Biochemist: The target is an archaeal DUF504 domain-containing protein: MAKKGVIEEIFSKARFADDAKKYTILYRDFKKIKETTLPEFIKESNNFQTIPITRIEIIKKNHRILFEKNRQRSD

The starting binder is an antibody Fv: VH: QVQLQQPGSELVRPGASVKLSCKASGYTFTSRILHWVKQRPGQGLEWIGNILPSSGNTNYNEKFKRKATLTVDTSSNTAYMELSSLTSEDSAVYFCTVTWGIYWGQGTSVTVSS VL: DVVMTQTPLSLPVSLGDQASISCRSSQSLLIANGNNLLHWYLQKPGQSPKLLIYKATNRDSGVPDRFSGSGSGTDFTLKISRVEAEDLGVYFCSQTVETPWTFGGGTKLEIK

Computed backbone of the complex, before any changes:
Amino acid sequence: MAKKGVIEEIFSKARFADDAKKYTILYRDFKKIKETTLPEFIKESNNFQTIPITRIEIIKKNHRILFEKNRQRSD
Amino acid sequence: QVQLQQPGSELVRPGASVKLSCKASGYTFTSRILHWVKQRPGQGLEWIGNILPSSGNTNYNEKFKRKATLTVDTSSNTAYMELSSLTSEDSAVYFCTVTWGIYWGQGTSVTVSS
Amino acid sequence: DVVMTQTPLSLPVSLGDQASISCRSSQSLLIANGNNLLHWYLQKPGQSPKLLIYKATNRDSGVPDRFSGSGSGTDFTLKISRVEAEDLGVYFCSQTVETPWTFGGGTKLEIK
């Protein structure tokens, strides 16, 4: 939960003070990493209920990383 | 252990195309973004683009958008980069890399010769 | 694109000397969770780049402690406290904060 505030702060800014469609979410789905926009992630996750925020690995705005969870050298 | 295997060299003619391979092992291929990097003799490193193997989605450096085409074959854990309309400017070493640049292939030296 | 400016281009040393290499970016490399996405590599002739330092200050596994990285935001430094023969080659900084990734022009560490 140490990163809970950072992700929630980014999402609050994206949804209420910026263009959410410019934000890209990379998240872990079992052994795959998937990519979608923030509005689509909200829809697919049923407002973060079926895909929790803890699955998010990277948040980008356009091509720039805003948040990166951690990088593992090995699986 | 993560490994990326690339052929050592390719000799090709101007105007032709070449398809470079990068065979991955030691990790789940669909779990990491794979990137391609160009290095010309005496020049720095240039990022070409990346590919998300789980979907085939690509991002390209604008400089290479009409030069390079990135694909994957998940059944063989192999990434490919096709370089088209080759010129002498394309003579370079081409690397694949994963895990944000921790693991690199040995590079393929492409020589474009008349 | 983020421009990476690396100095010096050539750094002649005697074995045992301290070496210092500078990397400056045109934009901040600091992201929201406090990491600087700036990395240092050593490349020897005919080889691929080998990671030395990631996220500005963290030594990769197996990298000797004579290598240290420092800096934040736009200004970064790699130091080698006592240069050994195995340290010779070309050093690159890189940023992964945005695509395209961009690299410094390189610093050749060589015997004078």
């Amino acid at each position: 939960m140490a990163k809970k505030g950072v992700i929630e702060e980014i999402f609050s800014k994206a949804r209420f003070a910026d263009d959410a469609k410019k934000y890209t979410i990379l998240y872990r789905d079992f052994k795959k990493i998937k990519e979608t926009t923030l509005p689509e992630f909200i829809k697919e996750s049923n407002n973060f209920q079926t895909i929790p925020i803890t699955r998010i690995e990277i948040i980008k705005k356009n091509h720039r990383i805003l948040f990166e969870k951690n990088r593992q050298r090995s699986d | 252990q993560v490994q990326l295997q690339q052929p050592g060299s390719e000799l090709v003619r101007p105007g032709a195309s070449v398809k470079l391979s990068c065979k991955a092992s030691g990790y789940t291929f669909t779990s990491r973004i794979l990137h391609w990097v160009k290095q010309r003799p005496g020049q720095g490193l240039e990022w070409i683009g990346n590919i998300l193997p789980s979907s085939g989605n690509t991002n390209y450096n604008e400089k290479f958008k009409r030069k390079a085409t990135l694909t994957v074959d998940t059944s063989s854990n192999t990434a490919y980069m096709e370089l088209s309309s080759l010129t002498s400017e394309d003579s370079a070493v081409y690397f694949c890399t994963v895990t944000w640049g921790i693991y690199w292939g040995q590079g393929t030296s492409v020589t474009v010769s008349s | 694109d983020v421009v990476m400016t690396q100095t010096p281009l050539s750094l002649p040393v005697s074995l045992g000397d301290q070496a210092s290499i500078s990397c400056r970016s045109s934009q901040s490399l600091l992201i929201a969770n406090g990491n600087n996405l700036l990395h240092w590599y050593l490349q020897k002739p005919g080889q691929s780049p080998k990671l030395l330092i990631y996220k500005a200050t963290n030594r990769d596994s197996g990298v000797p402690d004579r290598f240290s990285g420092s800096g934040s935001g736009t200004d970064f430094t790699l130091k080698i406290s006592r240069v050994e023969a195995e340290d010779l080659g070309v050093y690159f900084c890189s940023q992964t904060v945005e695509t395209p990734w961009t690299f410094g022009g390189g610093t050749k560490l060589e015997i004078k």

Where do they meet?

Structural biologist: The light chain follows the target from His63 to Glu68, while the heavy chain reaches Lys32 to Lys34, Ile58, Ile65 and Arg71. Both touch Arg73. Antibody residues carry H: or L: and are numbered sequentially along each chain; target residues have no prefix. Every structure and change in binding here is computed, not measured.

Biochemist: Is the interaction likely to be reinforced by lysine in place of H:Ile102?

Structural biologist: Yes, likely reinforced. This CDR-H3 position lies against Arg73 with either side chain. H:Thr28 gains contact with Lys31, while H:Tyr103 stops packing against Arg73. These contacts don't explain the gain, but the variant becomes the best design so far, on which the next substitution is made.

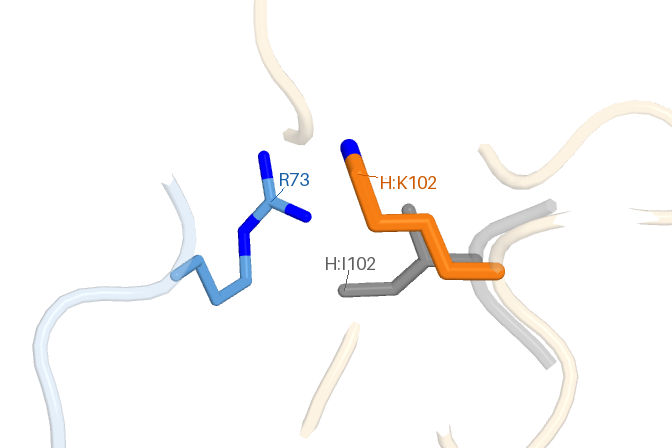
Lysine (orange) in place of H:Ile102 (gray), with target Arg73 (blue). These views use one predicted model apiece and draw its polar contacts as dashes; only those that persist from model to model count as bonds in the text.

Biochemist: Is binding impaired by tryptophan in place of L:Val97?

Structural biologist: Yes, predicted binding is severely impaired. In CDR-L3, valine rests against Arg64 and forms a backbone hydrogen bond with Ile65. With tryptophan, no reliable binding pose emerges; its large ring may keep the backbones apart. Valine stays.

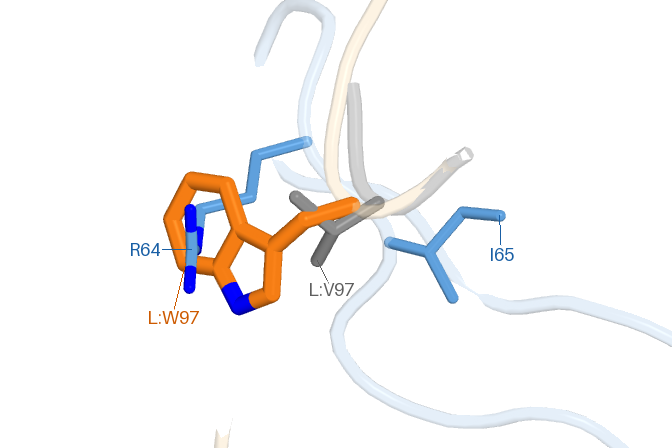
Tryptophan in place of L:Val97, overlaid on the earlier pose beside Arg64 and Ile65.

Biochemist: How does serine in place of L:Ala32 alter recognition of the target?

Structural biologist: Predicted recognition worsens. Serine keeps this CDR-L1 position's backbone hydrogen bond with Leu66 and adds another to that backbone. However, the heavy chain loses contacts with Lys31, Lys32 and Asp75. Perhaps a hydroxyl is poorly suited to the hydrophobic surroundings. Alanine is retained.

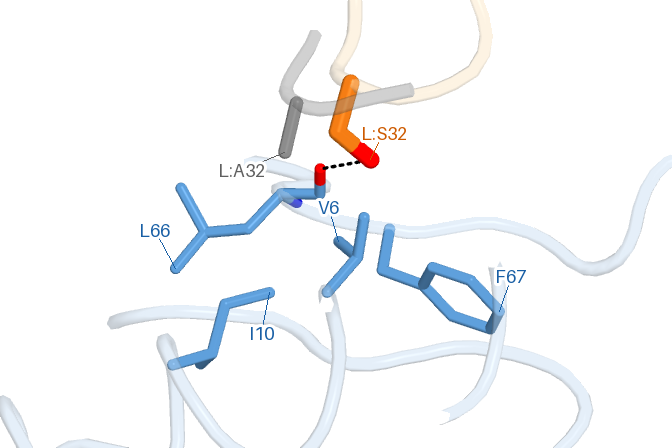
Serine in place of L:Ala32, near Val6, Ile10, Leu66 and Phe67.

Biochemist: Is the interaction likely to be reinforced by phenylalanine in place of H:Ser54?

Structural biologist: No, likely left as is. In CDR-H2, serine touches Lys32 and hydrogen-bonds to the Ile33 backbone. Phenylalanine gives up that bond but lies against both Lys32 and Lys34, plausibly an even trade. Serine stays.

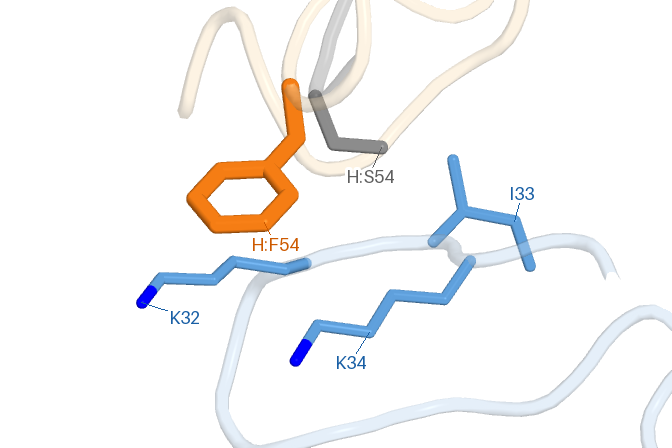
Phenylalanine in place of H:Ser54, with Lys32, Ile33 and Lys34.

Biochemist: Is binding impaired by tyrosine in place of H:Trp100 together with tryptophan in place of L:Val97?

Structural biologist: Yes, the predicted loss is large. H:Trp100, in CDR-H3, normally covers Ile58 and Ile65, but this variant has no dependable pose. Tryptophan at L:97 did that alone, so the tyrosine can't be judged. Neither is kept.

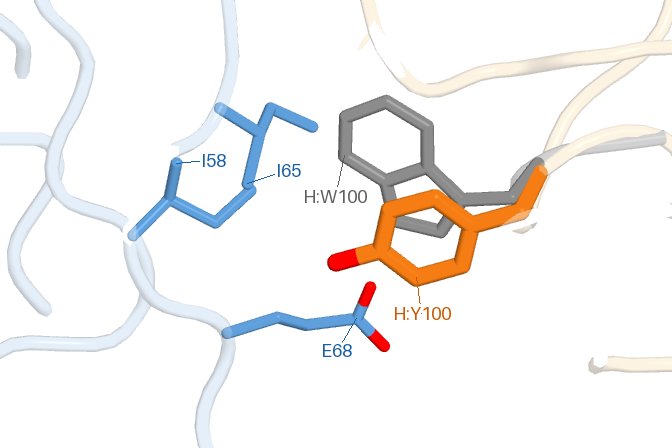
Tyrosine in place of H:Trp100, overlaid on the earlier pose near Ile58, Ile65 and Glu68.

Biochemist: How is recognition altered by tyrosine in place of H:Leu52 and leucine in place of L:Tyr54?

Structural biologist: It worsens in the model. The CDR-H2 leucine spans Ile33, Lys34 and Glu35; tyrosine leaves the first two, reaches Leu26 and hydrogen-bonds to Glu35. Framework position L:54 touches Arg73 either way. Lost coverage of the strand may matter, but the substitutions can't be separated, and both are dropped.

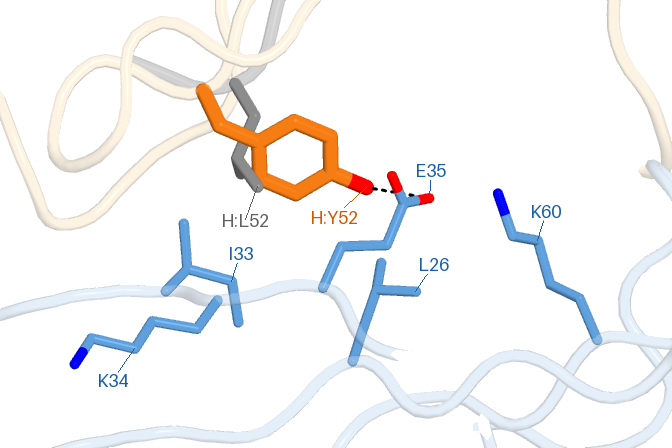
Tyrosine in place of H:Leu52, near Leu26, Ile33, Lys34 and Glu35.

Biochemist: Is the interaction likely to be reinforced by lysine in place of H:Trp100 and tyrosine in place of L:Ala32?

Structural biologist: Yes, likely reinforced. Lysine exchanges tryptophan's hydrophobic contacts with Ile58 and Ile65 for a salt bridge with Glu68. Tyrosine preserves the backbone bond with Leu66 and packs against Ile10 and Leu66, while neighbouring L:Asn33 now meets Val6. Heavy-chain contacts with Lys31 and Asp75 disappear. Charge pairing, added hydrophobic contact or both could explain the gain. This becomes the best design so far.

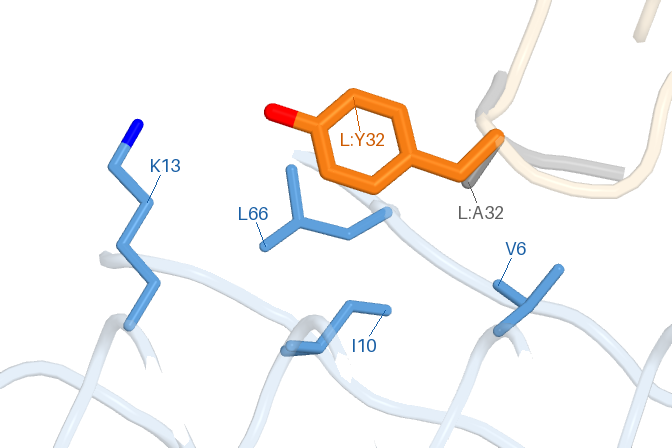
Tyrosine in place of L:Ala32, with Val6, Ile10, Lys13 and Leu66.

Biochemist: Is binding impaired by isoleucine in place of L:Ser28?

Structural biologist: No, it's predicted to be preserved. This CDR-L1 residue hydrogen-bonds to Arg64 through its backbone, which isoleucine does equally well. Serine remains.

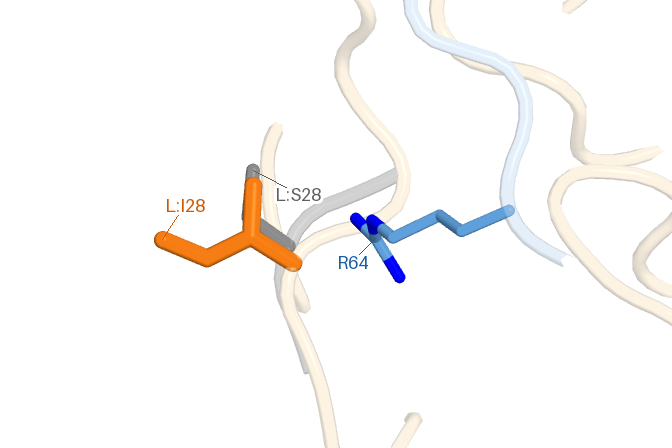
Isoleucine in place of L:Ser28, beside Arg64.

Biochemist: How is recognition altered by arginine in place of H:Ser54 and histidine in place of L:Tyr54?

Structural biologist: It's expected to worsen. Arginine loses the bond to Ile33 and brings positive charge close to Lys32. Histidine contacts Arg73, whereas the tyrosine now only grazes Gln72. Phenylalanine at H:54 lost the same bond without a net cost, so repulsion is a plausible cause, though histidine may contribute. Neither carries forward.

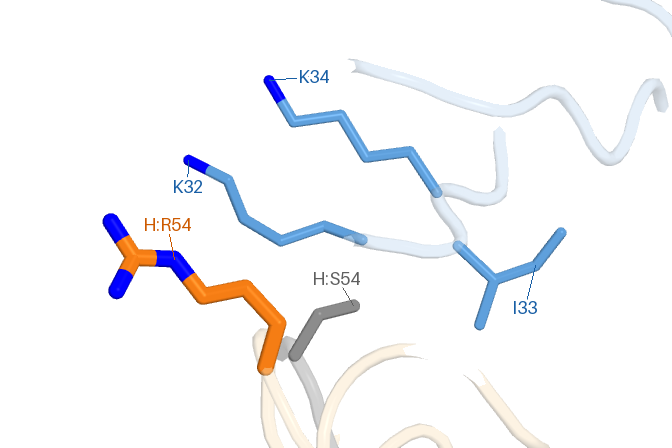
Arginine in place of H:Ser54, with Lys32, Ile33 and Lys34.

Biochemist: Is the interaction likely to be reinforced by serine in place of L:Asn35?

Structural biologist: No, likely left as is. Either small polar side chain can hydrogen-bond from CDR-L1 to Asn70. Asparagine stays.

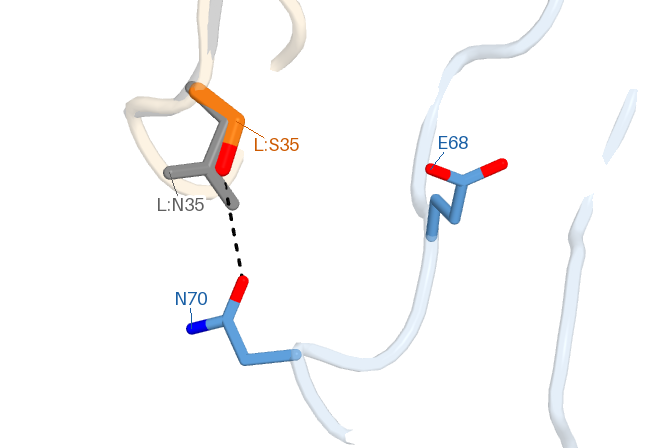
Serine in place of L:Asn35, near Glu68 and Asn70.

Biochemist: Is binding impaired by glutamate in place of H:Tyr103?

Structural biologist: No, modelled binding is preserved. This CDR-H3 tyrosine no longer contacts the target consistently, and neither does glutamate, despite the opposite charge on nearby Arg73. Tyrosine is kept.

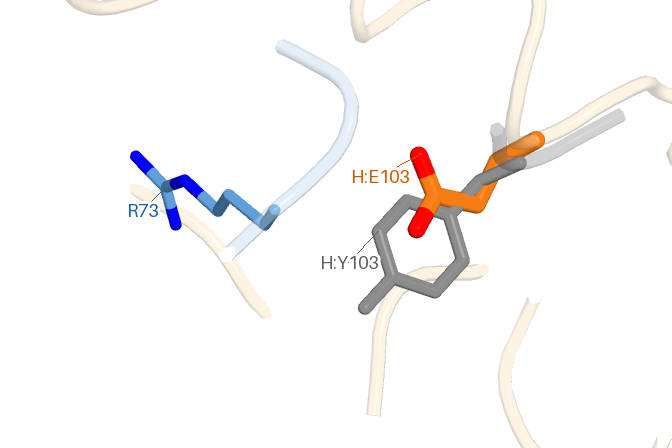
Glutamate in place of H:Tyr103, with Arg73.

Biochemist: How is recognition altered by leucine in place of H:Thr30 and arginine in place of H:Lys102?

Structural biologist: Predicted recognition is essentially unchanged. Leucine maintains the CDR-H1 backbone bond with Ile33 and adds contact with Lys32. At H:102, neither lysine nor arginine holds a lasting contact in this design. Neither substitution is adopted.

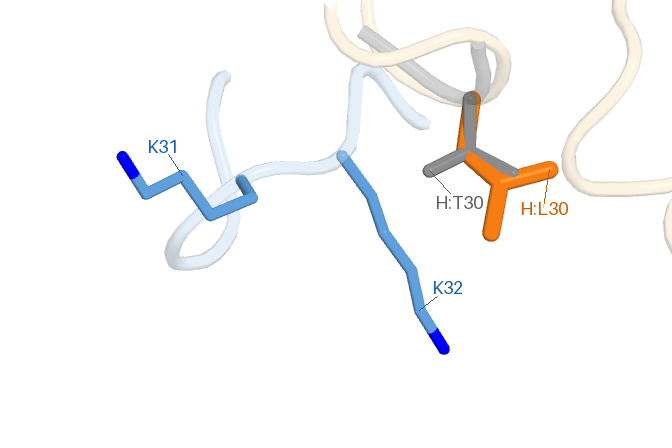
Leucine in place of H:Thr30, near Lys31 and Lys32.

Biochemist: Is the interaction likely to be reinforced by isoleucine in place of H:Leu52 and arginine in place of H:Lys100?

Structural biologist: No, likely left as is. Isoleucine still meets Ile33 and Glu35, though not Lys34. Arginine retains the Glu68 salt bridge but approaches the like charge of Arg71. The main chemistry survives at both positions, and the best design so far stands.

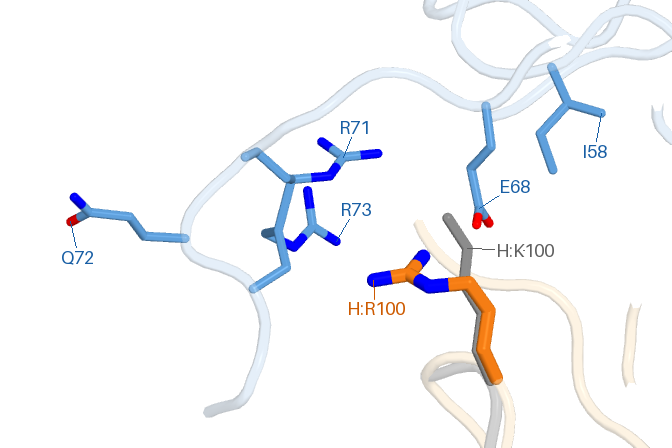
Arginine in place of H:Lys100, with Ile58, Glu68 and Arg71.

Biochemist: Is binding impaired by threonine in place of H:Ser54 and aspartate in place of L:Glu98?

Structural biologist: No, it's preserved in the prediction. Threonine reproduces serine's contacts with Lys32 and Ile33. In CDR-L3, the shorter aspartate still touches Arg64 but loses the salt bridge, and L:Thr99 loses its backbone bond with His63. Those two bonds seem dispensable in this combination, which isn't carried forward.

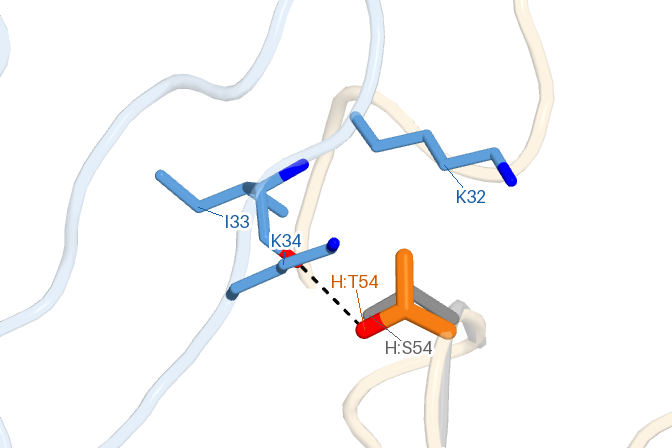
Threonine in place of H:Ser54, beside Lys32, Ile33 and Lys34.

Biochemist: How does lysine in place of L:Glu98 alter recognition?

Structural biologist: Recognition is predicted to worsen. Lysine lies against His63 and Arg64 with no salt bridge; L:Gln27 also loses its bond to Arg64, and L:Asn33 leaves Val6. Since the aspartate variant tolerated losing the bridge, positive charge beside Arg64 is the likelier problem. Glutamate stays.

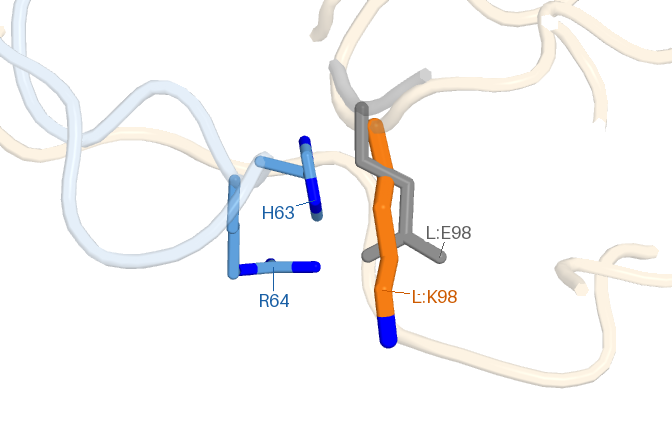
Lysine in place of L:Glu98, with His63 and Arg64.

Biochemist: Is the interaction likely to be reinforced by glutamate in place of L:Gln27?

Structural biologist: No, likely left as is. A hydrogen bond from CDR-L1 to Arg64 becomes a salt bridge. With L:Glu98 already pairing with that arginine, another acid may add little. Glutamine remains.

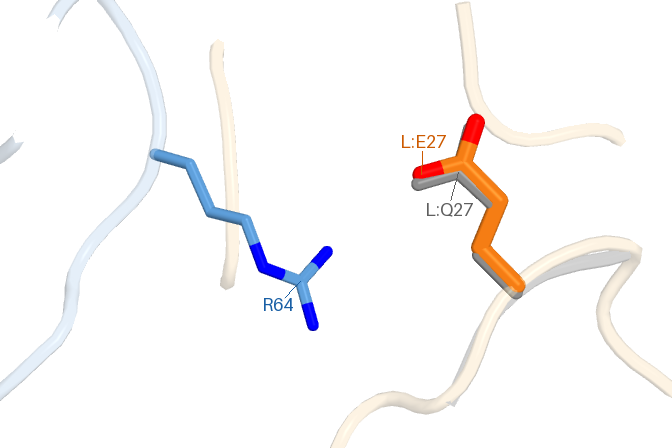
Glutamate in place of L:Gln27, beside Arg64.

Biochemist: Is binding impaired by aspartate in place of L:Leu29?

Structural biologist: Yes, predicted binding suffers greatly, and no trustworthy pose is found. Leucine hardly reaches Arg64, so direct contacts don't explain it. It may anchor CDR-L1 within the antibody, a hydrophobic role that aspartate would fill badly. Leucine is retained.

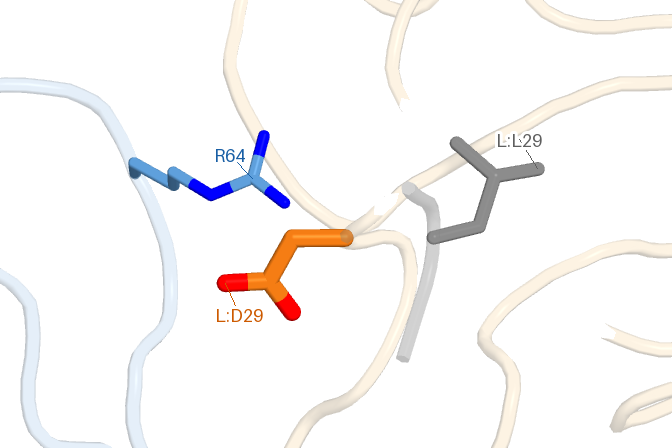
Aspartate in place of L:Leu29, overlaid on the earlier pose near Arg64.

Biochemist: How does phenylalanine in place of L:Leu30 alter recognition?

Structural biologist: It's unchanged in the model. Both side chains only brush Arg64 from CDR-L1, so the ring apparently finds nothing more to cover. Leucine stays.

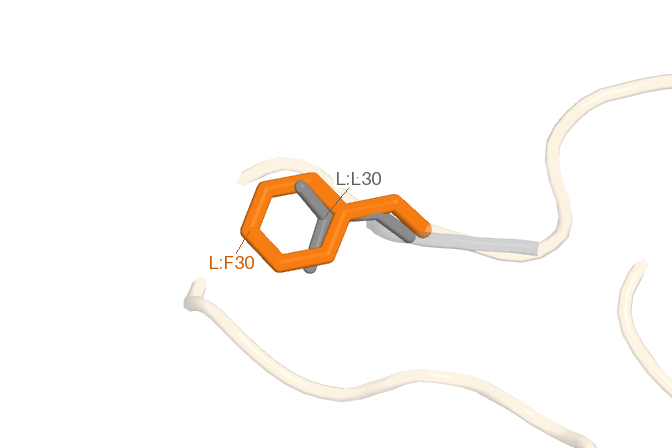
Phenylalanine in place of L:Leu30, with no target residue close enough to draw.

Biochemist: Which design is best overall?

Structural biologist: The one carrying H:Lys100, H:Lys102 and L:Tyr32. It is predicted to bind far better than the starting antibody, with a confidently modelled interface. Its sequence is: VH: QVQLQQPGSELVRPGASVKLSCKASGYTFTSRILHWVKQRPGQGLEWIGNILPSSGNTNYNEKFKRKATLTVDTSSNTAYMELSSLTSEDSAVYFCTVTKGKYWGQGTSVTVSS VL: DVVMTQTPLSLPVSLGDQASISCRSSQSLLIYNGNNLLHWYLQKPGQSPKLLIYKATNRDSGVPDRFSGSGSGTDFTLKISRVEAEDLGVYFCSQTVETPWTFGGGTKLEIK

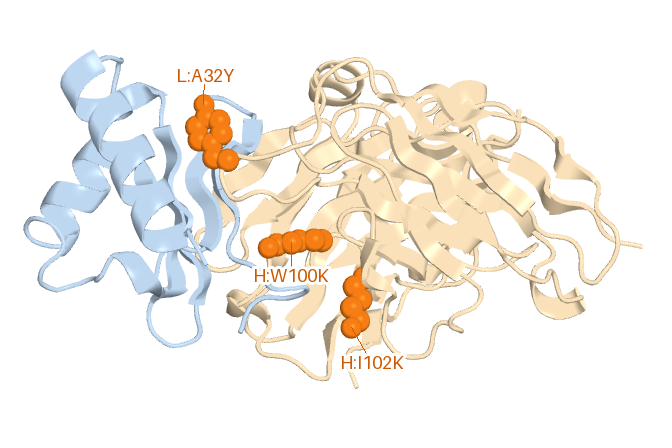
The final complex, with the target pale blue, the antibody pale orange and the substituted side chains as orange spheres.

Biochemist: What does this target want from a binder?

Structural biologist: The predictions favor backbone pairing along two stretches: L:Thr99, L:Val97 and L:Tyr32 with His63, Ile65 and Leu66, and H:Thr30 with Ile33. Around these, L:Ile31 and L:Leu37 supply hydrophobic contact with Ile65, and an aliphatic residue at H:52 covers Ile33 and Glu35.

They also favor an aromatic side chain at L:32 against Ile10 and Leu66, combined with a positive one at H:100 facing Glu68, although these were only assessed as a pair. Lysine at H:102 is favored over isoleucine, without an evident contact to explain it. L:97 appears to need a compact side chain, L:29 a hydrophobic one, and L:98 does best with an acid. H:54 accepts serine, threonine or phenylalanine.

The models argue against tryptophan at L:97, aspartate at L:29, serine at L:32 and positive charge beside Arg64. Less certainly, they disfavor arginine beside Lys32, tyrosine at H:52 and replacing L:Tyr54. An extra hydrogen bond or salt bridge is not, by itself, enough to improve predicted binding.